# Designing a minibinder for an acidic patch on an alpha/beta hydrolase

A surface that mixes carboxylates with hydrocarbon poses a chemical problem. Burying its nonpolar side chains is favorable, but covering the neighboring acids strips away their water, a cost that has to be repaid. The site considered here, on an alpha/beta hydrolase from Anaerostipes, had this mixed character: aspartates and isoleucines lay together on a helical stretch beside a loop.

Target sequence: MKEKAMALILPGLGYHSDKPLLYYAKKRFQKRGYKIREIVYRNLPEWSEDNLDILADIVTDQAEEQLRQIDAESYEDIVFISKSIGSVAACRMIEEWNKKWEHICFTPVNLTVPLLQPENTMVFSGTADPLINTAELKKVCKHREIPLYLIEDGNHSLETGDVLQDLRQLRRIMGIL

Starting binder, a 63-residue minibinder: MDRREKRRAKYLEKFINDILKGLESGKLSKETAISLFDYFKEYFADNPELLKELEERQIEIKK

Predicted complex (target, then binder):
Amino acid sequence: MKEKAMALILPGLGYHSDKPLLYYAKKRFQKRGYKIREIVYRNLPEWSEDNLDILADIVTDQAEEQLRQIDAESYEDIVFISKSIGSVAACRMIEEWNKKWEHICFTPVNLTVPLLQPENTMVFSGTADPLINTAELKKVCKHREIPLYLIEDGNHSLETGDVLQDLRQLRRIMGIL
Amino acid sequence: MDRREKRRAKYLEKFINDILKGLESGKLSKETAISLFDYFKEYFADNPELLKELEERQIEIKK
């Protein structure tokens, strides 16, 4: 069995791969013939937002170990689809492997911002997301020419609380992918 | 030299530095930092050299 393309899912903490952004992103790439692989975090310590650095290091270490078990070099096309803290790991892994893999970055955290790479990256962020400095994100994405899609009044799940509006935004997001 | 062991040693340094930074900034309590070292002892249980380094660093924090 020959696999030419892989989509690697790096979920958030509490935002699992079956939540809307990741669920429909997986479906989009599955239809294009990508093999879906999901990073699974295990035995994470309980942390507050104040300790995100430590948690990001743990998440990155676990994700890297799982990618090393998947013969990534056997794939011709790889896309990372990340959520929140998973985006820190995604950026670090792409840099560590020294590859120009595509990165679809959902709701980055402040730790992600300096790591965002100018090639093959697109970013989705909510203007009401408390875990990101939107002004700094805009500045870095503009400077590095990284496509940035802002969801007005979107929270850390890219939702506003109005179900019909949220479904419209989800449709628009999936259309960009 | 084992590439996995080099990578794990690099991550041990990263984890320790993150804890020390949190203590210095006041974001981590000493109690939380000690608990994190206990977590990392399990994380590195298969690496005697790294485990020993962890235990030594934890003792310094308790002082």
């Amino acid at each position: 069995m020959k696999e030419k393309a892989m989509a690697l899912i790096l979920p958030g903490l509490g935002y699992h791969s079956d939540k809307p952004l990741l669920y429909y992103a997986k479906k989009r790439f599955q239809k294009r013939g990508y093999k879906i692989r999901e990073i699974v975090y295990r035995n994470l310590p309980e942390w507050s937002e104040d300790n995100l650095d430590i948690l990001a290091d743990i998440v990155t270490d676990q994700a890297e170990e799982q990618l090393r078990q998947i013969d990534a070099e056997s794939y011709e096309d790889i896309v990372f689809i990340s959520k929140s803290i998973g985006s820190v790991a995604a950026c670090r892994m792409i840099e560590e492997w020294n590859k120009k893999w595509e990165h679809i970055c959902f709701t980055p955290v402040n730790l992600t911002v300096p790591l965002l790479q100018p090639e093959n990256t697109m970013v989705f962020s909510g203007t009401a997301d408390p875990l990101i400095n939107t002004a700094e994100l805009k500045k870095v994405c503009k400077h590095r020419e990284i496509p940035l899609y802002l969801i007005e009044d979107g929270n850390h799940s890219l939702e506003t609380g109005d179900v019909l509006q949220d479904l419209r935004q989800l449709r628009r997001i999936m259309g960009i992918l | 030299m084992d590439r996995r062991e080099k990578r794990r040693a690099k991550y041990l340094e990263k984890f320790i530095n993150d804890i020390l930074k949190g203590l210095e900034s006041g974001k981590l309590s000493k109690e939380t930092a000690i608990s994190l070292f206990d977590y990392f002892k399990e994380y590195f249980a298969d690496n005697p050299e790294l485990l020993k380094e962890l235990e030594e660093r934890q003792i310094e924090i308790k002082k």

All structures and outcomes below came from computer prediction, and none was measured. Every substitution was made in the binder, and each mutant was compared with its parent, the best design up to that point.

## 1. Arg7→Glu, Tyr11→Phe and Tyr43→Arg

In the starting binder, Arg7 formed a salt bridge with the target's Glu65 and lay against its like-charged Arg68. Tyr11 hydrogen-bonded to target Glu64, both tyrosines rested on target Asp61, and Tyr43 also hydrogen-bonded to that aspartate.

The mutant was a poorer predicted binder and could not be placed reliably on the target. Losing several polar partners for the target's acids may have been responsible, but the three effects could not be separated.

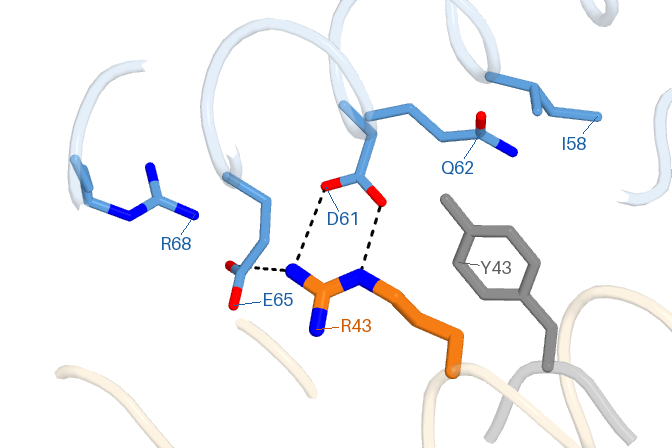
Tyr43→Arg near target Asp61, Gln62 and Glu65, with the old side chain gray, the new one orange and target residues blue. Each close-up shows one of several predicted models, with close polar atoms joined by dashes; a bond that most other predictions lack is treated as absent in the text.

## 2. Arg7→Glu and Arg8→Gln

Arg7 was again exchanged for an acid, this time along with Arg8, which had no steady contact with the target.

Predicted binding was weaker, and the binding geometry became uncertain. In the starting arrangement, Glu7 would have faced its former salt-bridge partner, target Glu65, so repulsion was a plausible cause.

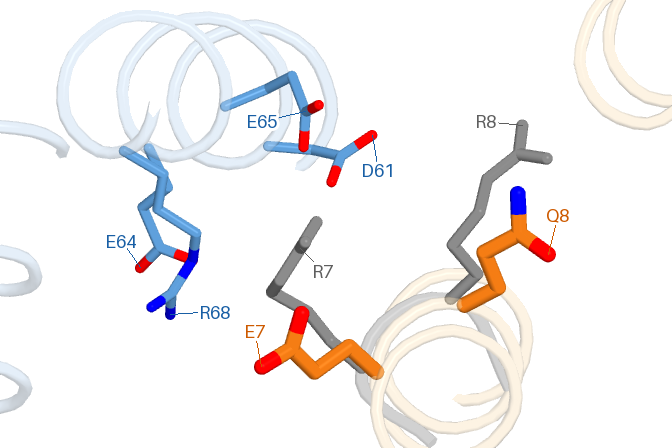
Arg7→Glu and Arg8→Gln, laid onto the parent's pose, with target Glu64, Glu65 and Arg68.

## 3. Asp18→Lys and Leu28→Ile

Asp18, in the first helix, lay against the target's Ile54 and close to the like charge of its Asp57. Leu28, in the following loop, touched target Asn51.

The pair was computed to be strongly favorable, and this mutant became the parent. Lys18 kept the Ile54 contact and formed salt bridges with target Asp53 and Asp57, while Ile28 only grazed Asp50 and Ile54. The binder also shifted: Lys14 now paired with target Asp61, Phe15 reached Ile54, and the Ser29 backbone hydrogen-bonded to Asp50. Arg7 lost its contacts, and Tyr11 its bond to Glu64. Turning repulsion into attraction at position 18 was the likeliest source of the gain, although that substitution was not tested alone.

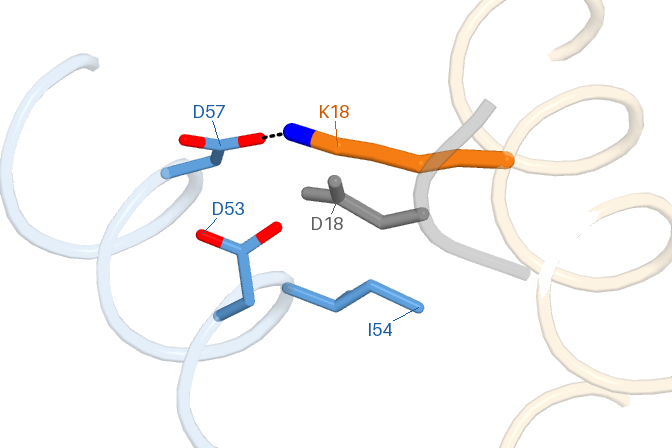
Asp18→Lys beside target Asp53, Ile54 and Asp57.

## 4. Lys14→Glu

This substitution reversed the charge of the binder residue that formed a salt bridge with the target's Asp61.

Predicted binding was much weaker, with no dependable placement of the binder. The change presumably cost twice, removing an ion pair and setting one carboxylate against another.

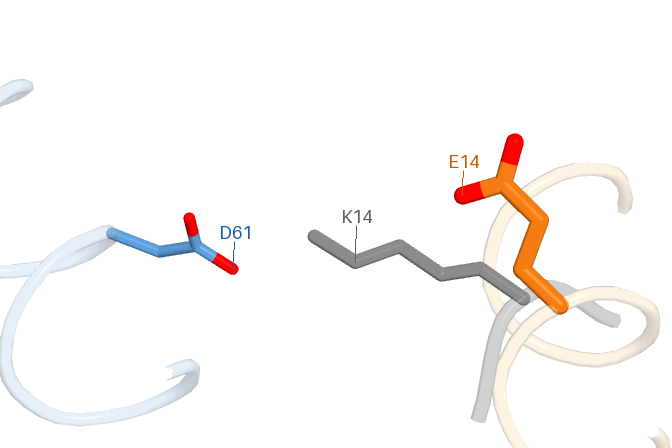
Lys14→Glu, laid onto the parent's pose, opposite target Asp61.

## 5. Lys27→Asp, Ile28→Ala and Tyr43→Gln

All three original residues made only glancing contacts: Lys27 with the target's Asp50, Ile28 with its Asp50 and Ile54, and Tyr43 with its Asn43.

The result was a far poorer predicted binder. Yet the contacts hardly changed, except that Ala28 no longer reached Ile54. An added acid near Asp50 may have contributed, but the contacts did not explain so large a loss.

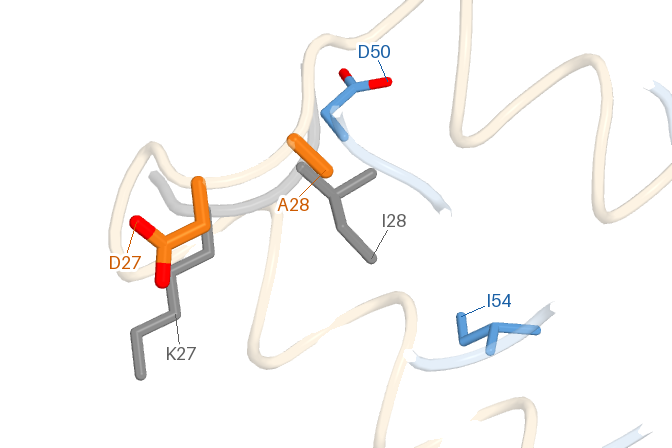
Ile28→Ala and Lys27→Asp near target Asp50 and Ile54.

## 6. Phe15→Met, Leu36→His and Tyr39→Trp

Phe15 covered the target's Ile54, Asp57 and Ile58, and Leu36 sat against its Pro45, Asn51 and Ile54. Tyr39 lay along target residues Asn43 to Pro45 and Ile58, and hydrogen-bonded to the Asn43 backbone.

Together the substitutions were computed to be very unfavorable, and no trustworthy complex emerged. They traded a flat ring for a flexible chain, put a polar group in a largely nonpolar spot and replaced a phenol with a bulkier indole. Any of these could have spoiled the fit.

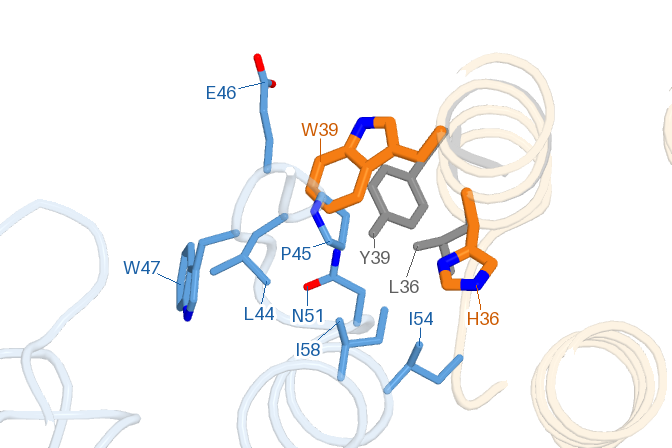
Tyr39→Trp and Leu36→His, laid onto the parent's pose, with target Leu44, Pro45, Asn51, Ile54 and Ile58.

## 7. Ile19→Thr, Ile28→Val and Leu36→Ile

Ile19 and Ile28 both brushed the target's Ile54, while Leu36 made fuller contact with it and with target Pro45 and Asn51.

Predicted binding fell sharply, and the binder's position was left in doubt. Each change looked conservative, but two shortened a side chain and the third moved a branch closer to the backbone. Together they may have loosened the packing around Ile54.

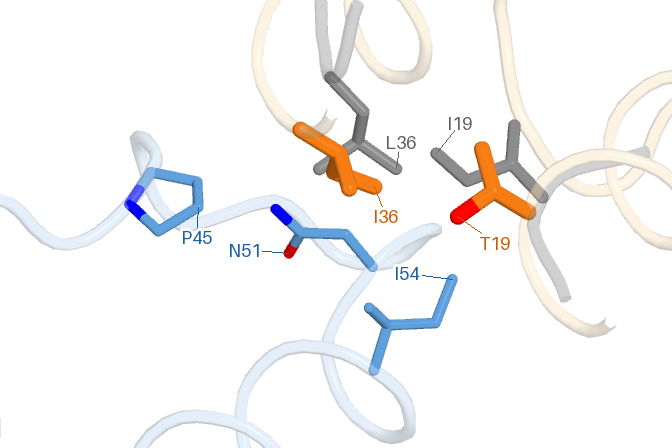
Leu36→Ile and Ile19→Thr near target Pro45, Asn51 and Ile54.

## 8. Lys14→Val, Phe15→His and Leu36→Phe

Lys14 supplied the salt bridge to the target's Asp61, and Phe15 and Leu36 shared the covering of its Ile54.

This mutant was a much poorer predicted binder, for which no convincing pose was found. Valine could not pair with an acid, histidine made position 15 more polar, and phenylalanine may have crowded position 36. The blame could not be assigned to any one of them.

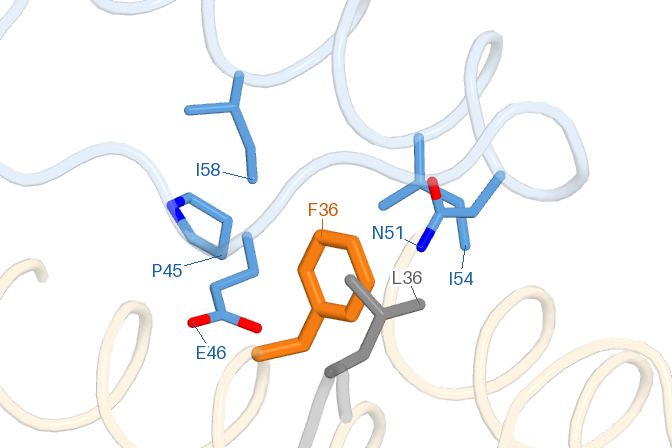
Leu36→Phe among target Pro45, Asn51, Ile54 and Ile58.

## 9. Ile28→Arg

The loop residue Ile28 made only light contact with the target's Asp50 and Ile54.

Predicted binding was stronger, and Arg28 was carried forward into a new parent. The arginine hydrogen-bonded to the backbone of target Asp50 and formed a salt bridge with Asp53. Nearby, the binder's Lys18 settled against target Asp53, and its Ile19 against Ile54. A long, positively charged hydrogen-bond donor apparently suited this acidic edge better than a short hydrocarbon did.

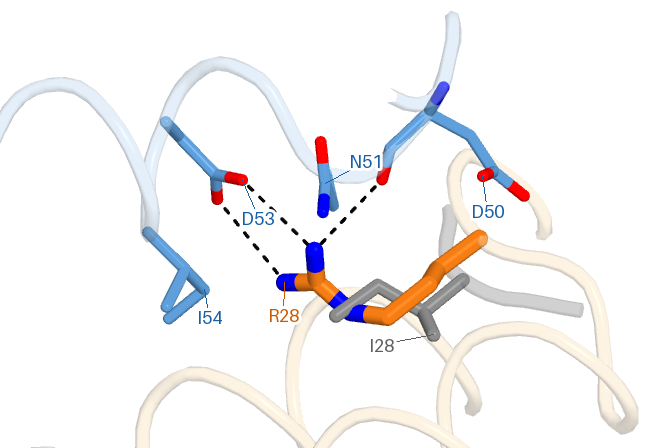
Ile28→Arg with target Asp50, Asn51, Asp53 and Ile54.

## 10. Tyr11→Phe

In the parent, Tyr11 hydrogen-bonded to the target's Asp61. The substitution removed only its hydroxyl group.

This was computed to be highly unfavorable. Phe11 still lay against Asp61 but could not hydrogen-bond to it, and the binder also lost the Lys14 salt bridge and the contact of Leu36 with target Pro45. New contacts, from Phe40 to the target's isoleucines and from Tyr43 to Asp61, did not compensate. The carboxylate seemed to need a polar partner at position 11.

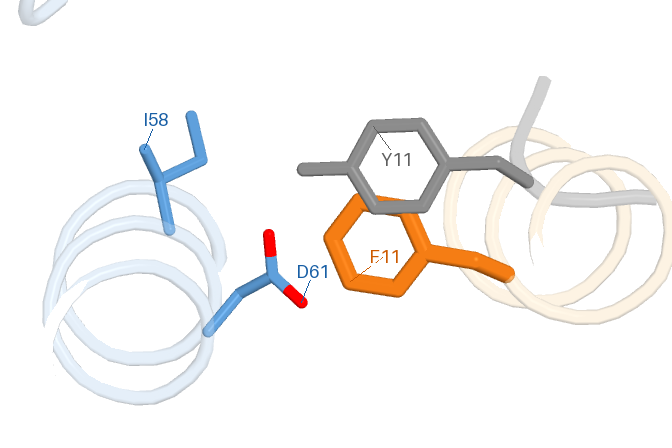
Tyr11→Phe next to target Ile58 and Asp61.

## 11. Arg4→Tyr and Phe40→Tyr

Arg4 had no lasting contact with the target in this parent, and Phe40 just reached target Ile58.

Predicted binding was far weaker. Tyr4 stayed out of contact, Tyr40 skimmed target Ile54 and Ile58, and the salt bridge from Lys14 to target Asp61 disappeared. Position 40 was the likelier cause, being closer to the interface, but the pair did not establish that.

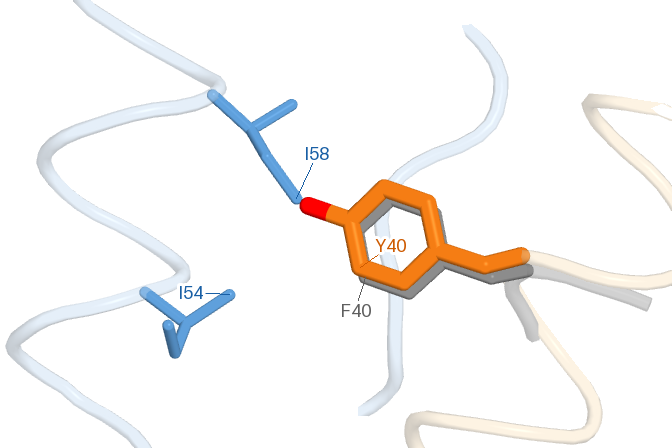
Phe40→Tyr near target Ile54 and Ile58.

## 12. Ile59→Asn

Ile59, in the binder's third helix, had no steady contact with the target.

Predicted binding was essentially unchanged, and the parent was kept. Asn59 made no contact either, which probably explained why a switch from nonpolar to polar mattered so little.

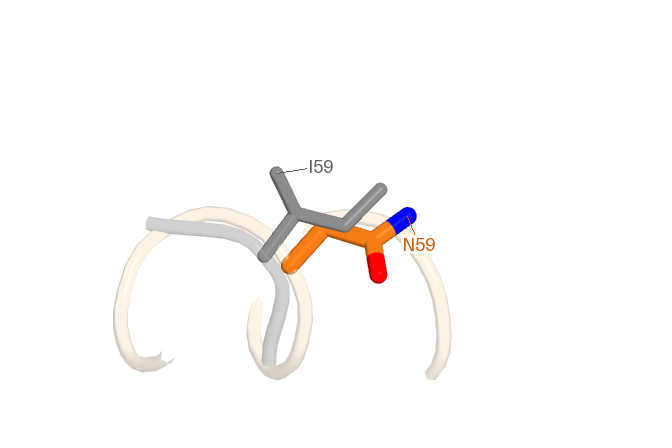
Ile59→Asn, with no target residue close enough to be drawn.

## 13. Arg7→Glu, Phe40→Tyr and Tyr43→Lys

Arg7 no longer engaged the target, while Phe40 and Tyr43 lightly touched its Ile58 and Asn43, respectively.

The combination was a poorer predicted binder. Glu7 and Lys43 formed no steady contacts, Tyr40 grazed both target isoleucines, and Lys14 again lost its bridge to target Asp61. Tyr40 was the substitution shared with mutant 11, which strengthened the suspicion against it.

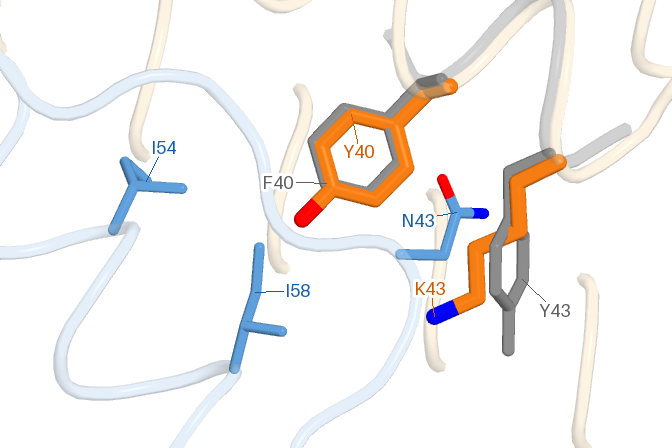
Phe40→Tyr and Tyr43→Lys with target Asn43, Ile54 and Ile58.

## 14. Phe40→Tyr

Here the only change was a hydroxyl added to the binder ring that bordered the target's Ile58.

On its own, this was computed to be strongly unfavorable, so it could have accounted for the losses in mutants 11 and 13. Tyr40 actually made fuller contact with Ile58, and the contacts gave no clear explanation. One possibility was that the hydroxyl lost water in nonpolar surroundings without gaining a hydrogen bond.

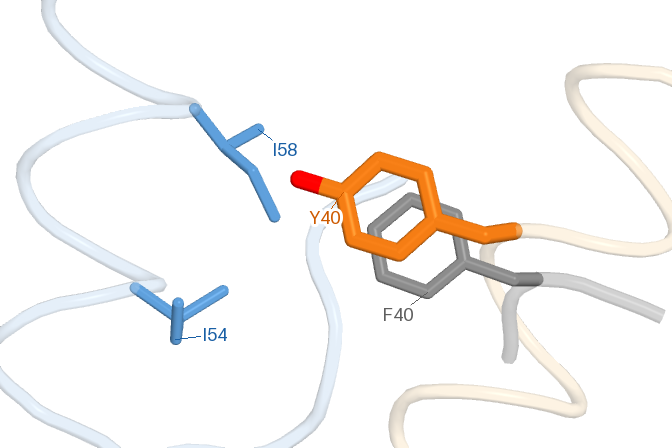
Phe40→Tyr alone, beside target Ile54 and Ile58.

## 15. Arg7→Glu

Arg7, out of contact with the target since the shift in mutant 3, had its charge reversed with no accompanying change.

The effect on predicted binding was negligible, and the substitution was not kept. Glu7 also remained clear of the target. Its presence in the weaker mutants 1 and 2 was no contradiction, since their parent had used Arg7 in a salt bridge.

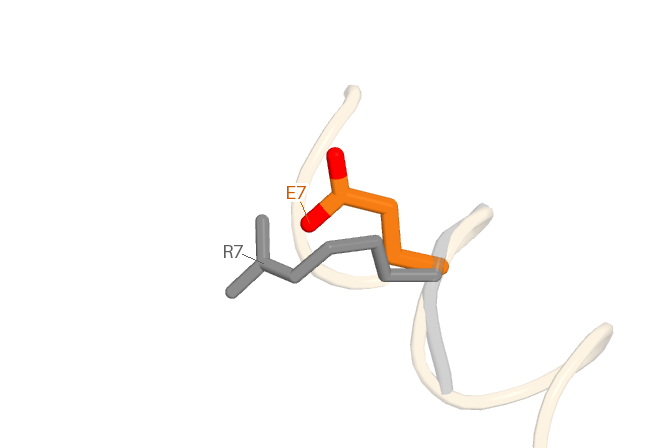
Arg7→Glu, with no target residue near enough to be shown.

## 16. Tyr11→Arg

This substitution replaced the binder's tyrosine that donated a hydrogen bond to the target's Asp61.

The mutant was about as good a predicted binder as the parent, which was retained. Arg11 formed a salt bridge with Asp61 while Lys14 lost its own, and Phe40 gained contact with target Ile54. The Lys14 bridge had also been lost with Phe11, but arginine, unlike phenylalanine, could serve the carboxylate itself. That probably explained the different outcomes.

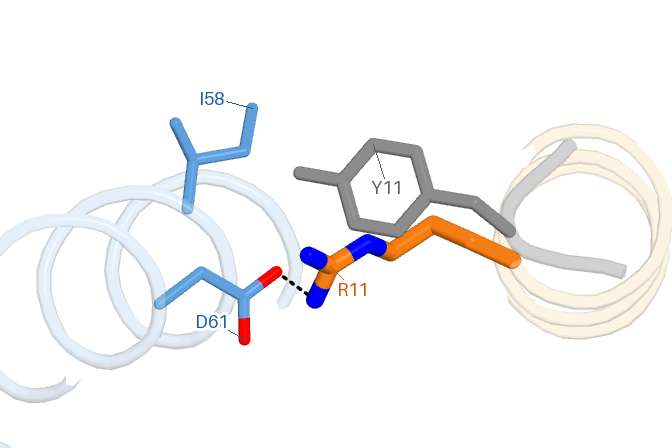
Tyr11→Arg facing target Ile58 and Asp61.

## 17. Lys27→Ser, Ser29→Ala and Leu36→Met

Lys27 brushed the target's Asp50, and Ser29 hydrogen-bonded to it through both backbone and side chain. Leu36 rested against target Pro45, Asn51 and Ile54.

Predicted binding was weaker. Ser27 still skimmed Asp50, Ala29 kept only the backbone bond, and Met36 lost Ile54, although Arg28 gained contact with that isoleucine. The missing hydroxyl, the lost positive charge and the altered packing were all plausible contributors.

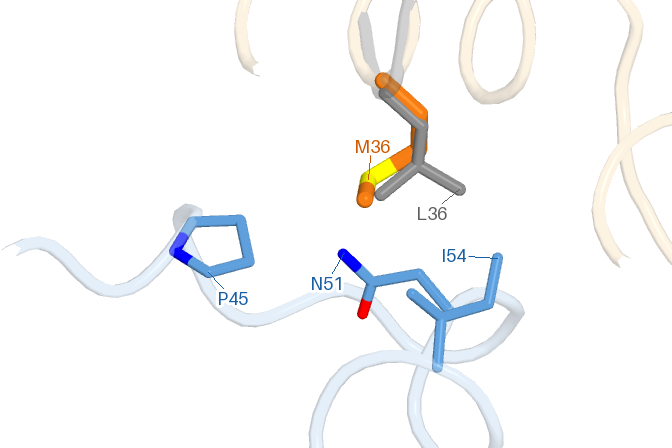
Leu36→Met with target Pro45, Asn51 and Ile54.

## 18. Arg7→Glu, Arg8→Gln and Tyr43→Lys

Neither arginine made steady contact with the target in this parent, and Tyr43 only grazed target Asn43.

The mutant was a better predicted binder and became the parent, carrying all three substitutions forward. None of the new side chains held a steady target contact, so the contacts left the gain unexplained. Glu7 alone had been neutral, which pointed to Gln8, Lys43 or the combination. The same changes at 7 and 8 had been computed to be unfavorable in mutant 2, a reminder that an effect can depend on its background.

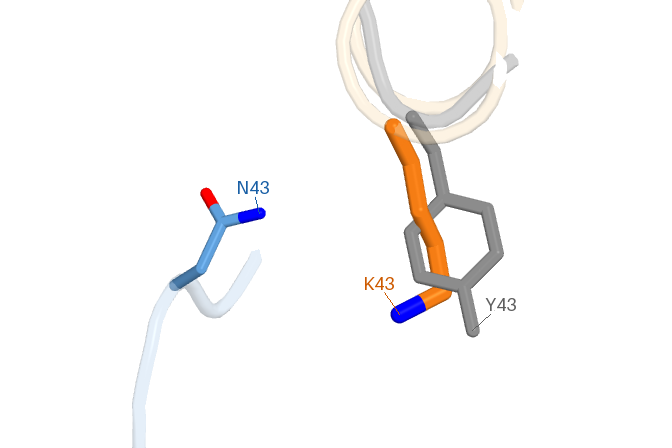
Tyr43→Lys near target Asn43.

## 19. Tyr11→Phe and Thr32→Leu

Tyr11 lay against the target's Asp61 and hydrogen-bonded to it. Thr32, in the second helix, hydrogen-bonded to target Asp50 and touched both Asp50 and Asn51.

Predicted binding was much weaker, and the complex could not be modelled with confidence. Each substitution removed a hydroxyl that had served an aspartate. Because Phe11 alone had been very costly in an earlier parent, the separate effect of Leu32 remained unknown.

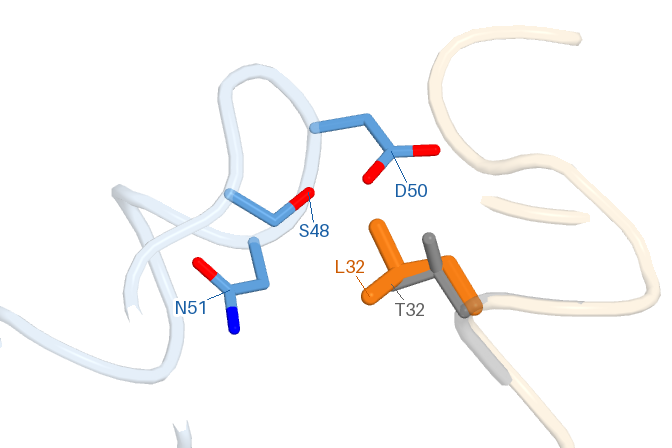
Thr32→Leu, laid onto the parent's pose, near target Ser48, Asp50 and Asn51.

## What the predictions favored at this site

The best design overall was mutant 18, a far better predicted binder than the starting sequence, with a confidently modelled interface. It differed from the start by Arg7→Glu, Arg8→Gln, Asp18→Lys, Leu28→Arg and Tyr43→Lys.

Final binder: MDRREKEQAKYLEKFINKILKGLESGKRSKETAISLFDYFKEKFADNPELLKELEERQIEIKK

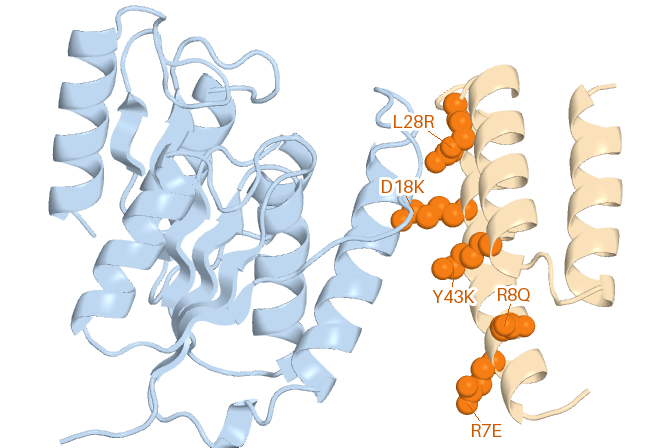
The whole final complex, with the target pale blue, the binder pale orange and the side chains that differ from the start as orange spheres.

The predictions favored a binder that met the target's aspartates with positive charges and hydrogen-bond donors. Lys14 paired with target Asp61, Lys18 with Asp57, and Arg28 with Asp53. Position 11 needed a donor for Asp61, with tyrosine and arginine serving about equally. Ser29 and Thr32 supplied small hydroxyl side chains to target Asp50, though neither was tested alone.

Within these polar contacts, the binder's Phe15, Ile19, Leu36 and Tyr39 covered the nonpolar surface formed by target Leu44, Pro45, Ile54 and Ile58, and Tyr39 also bonded to the Asn43 backbone. Every mutant that altered this group was a poorer predicted binder, but always with several substitutions at once, so the evidence favored preserving the group as a whole. Positions 7 and 59, away from the final interface, tolerated the changes tried.

The predictions argued against placing acids opposite the target's aspartates, removing the donor at binder position 11, adding a hydroxyl to Phe40, or reshaping several of the central nonpolar side chains together.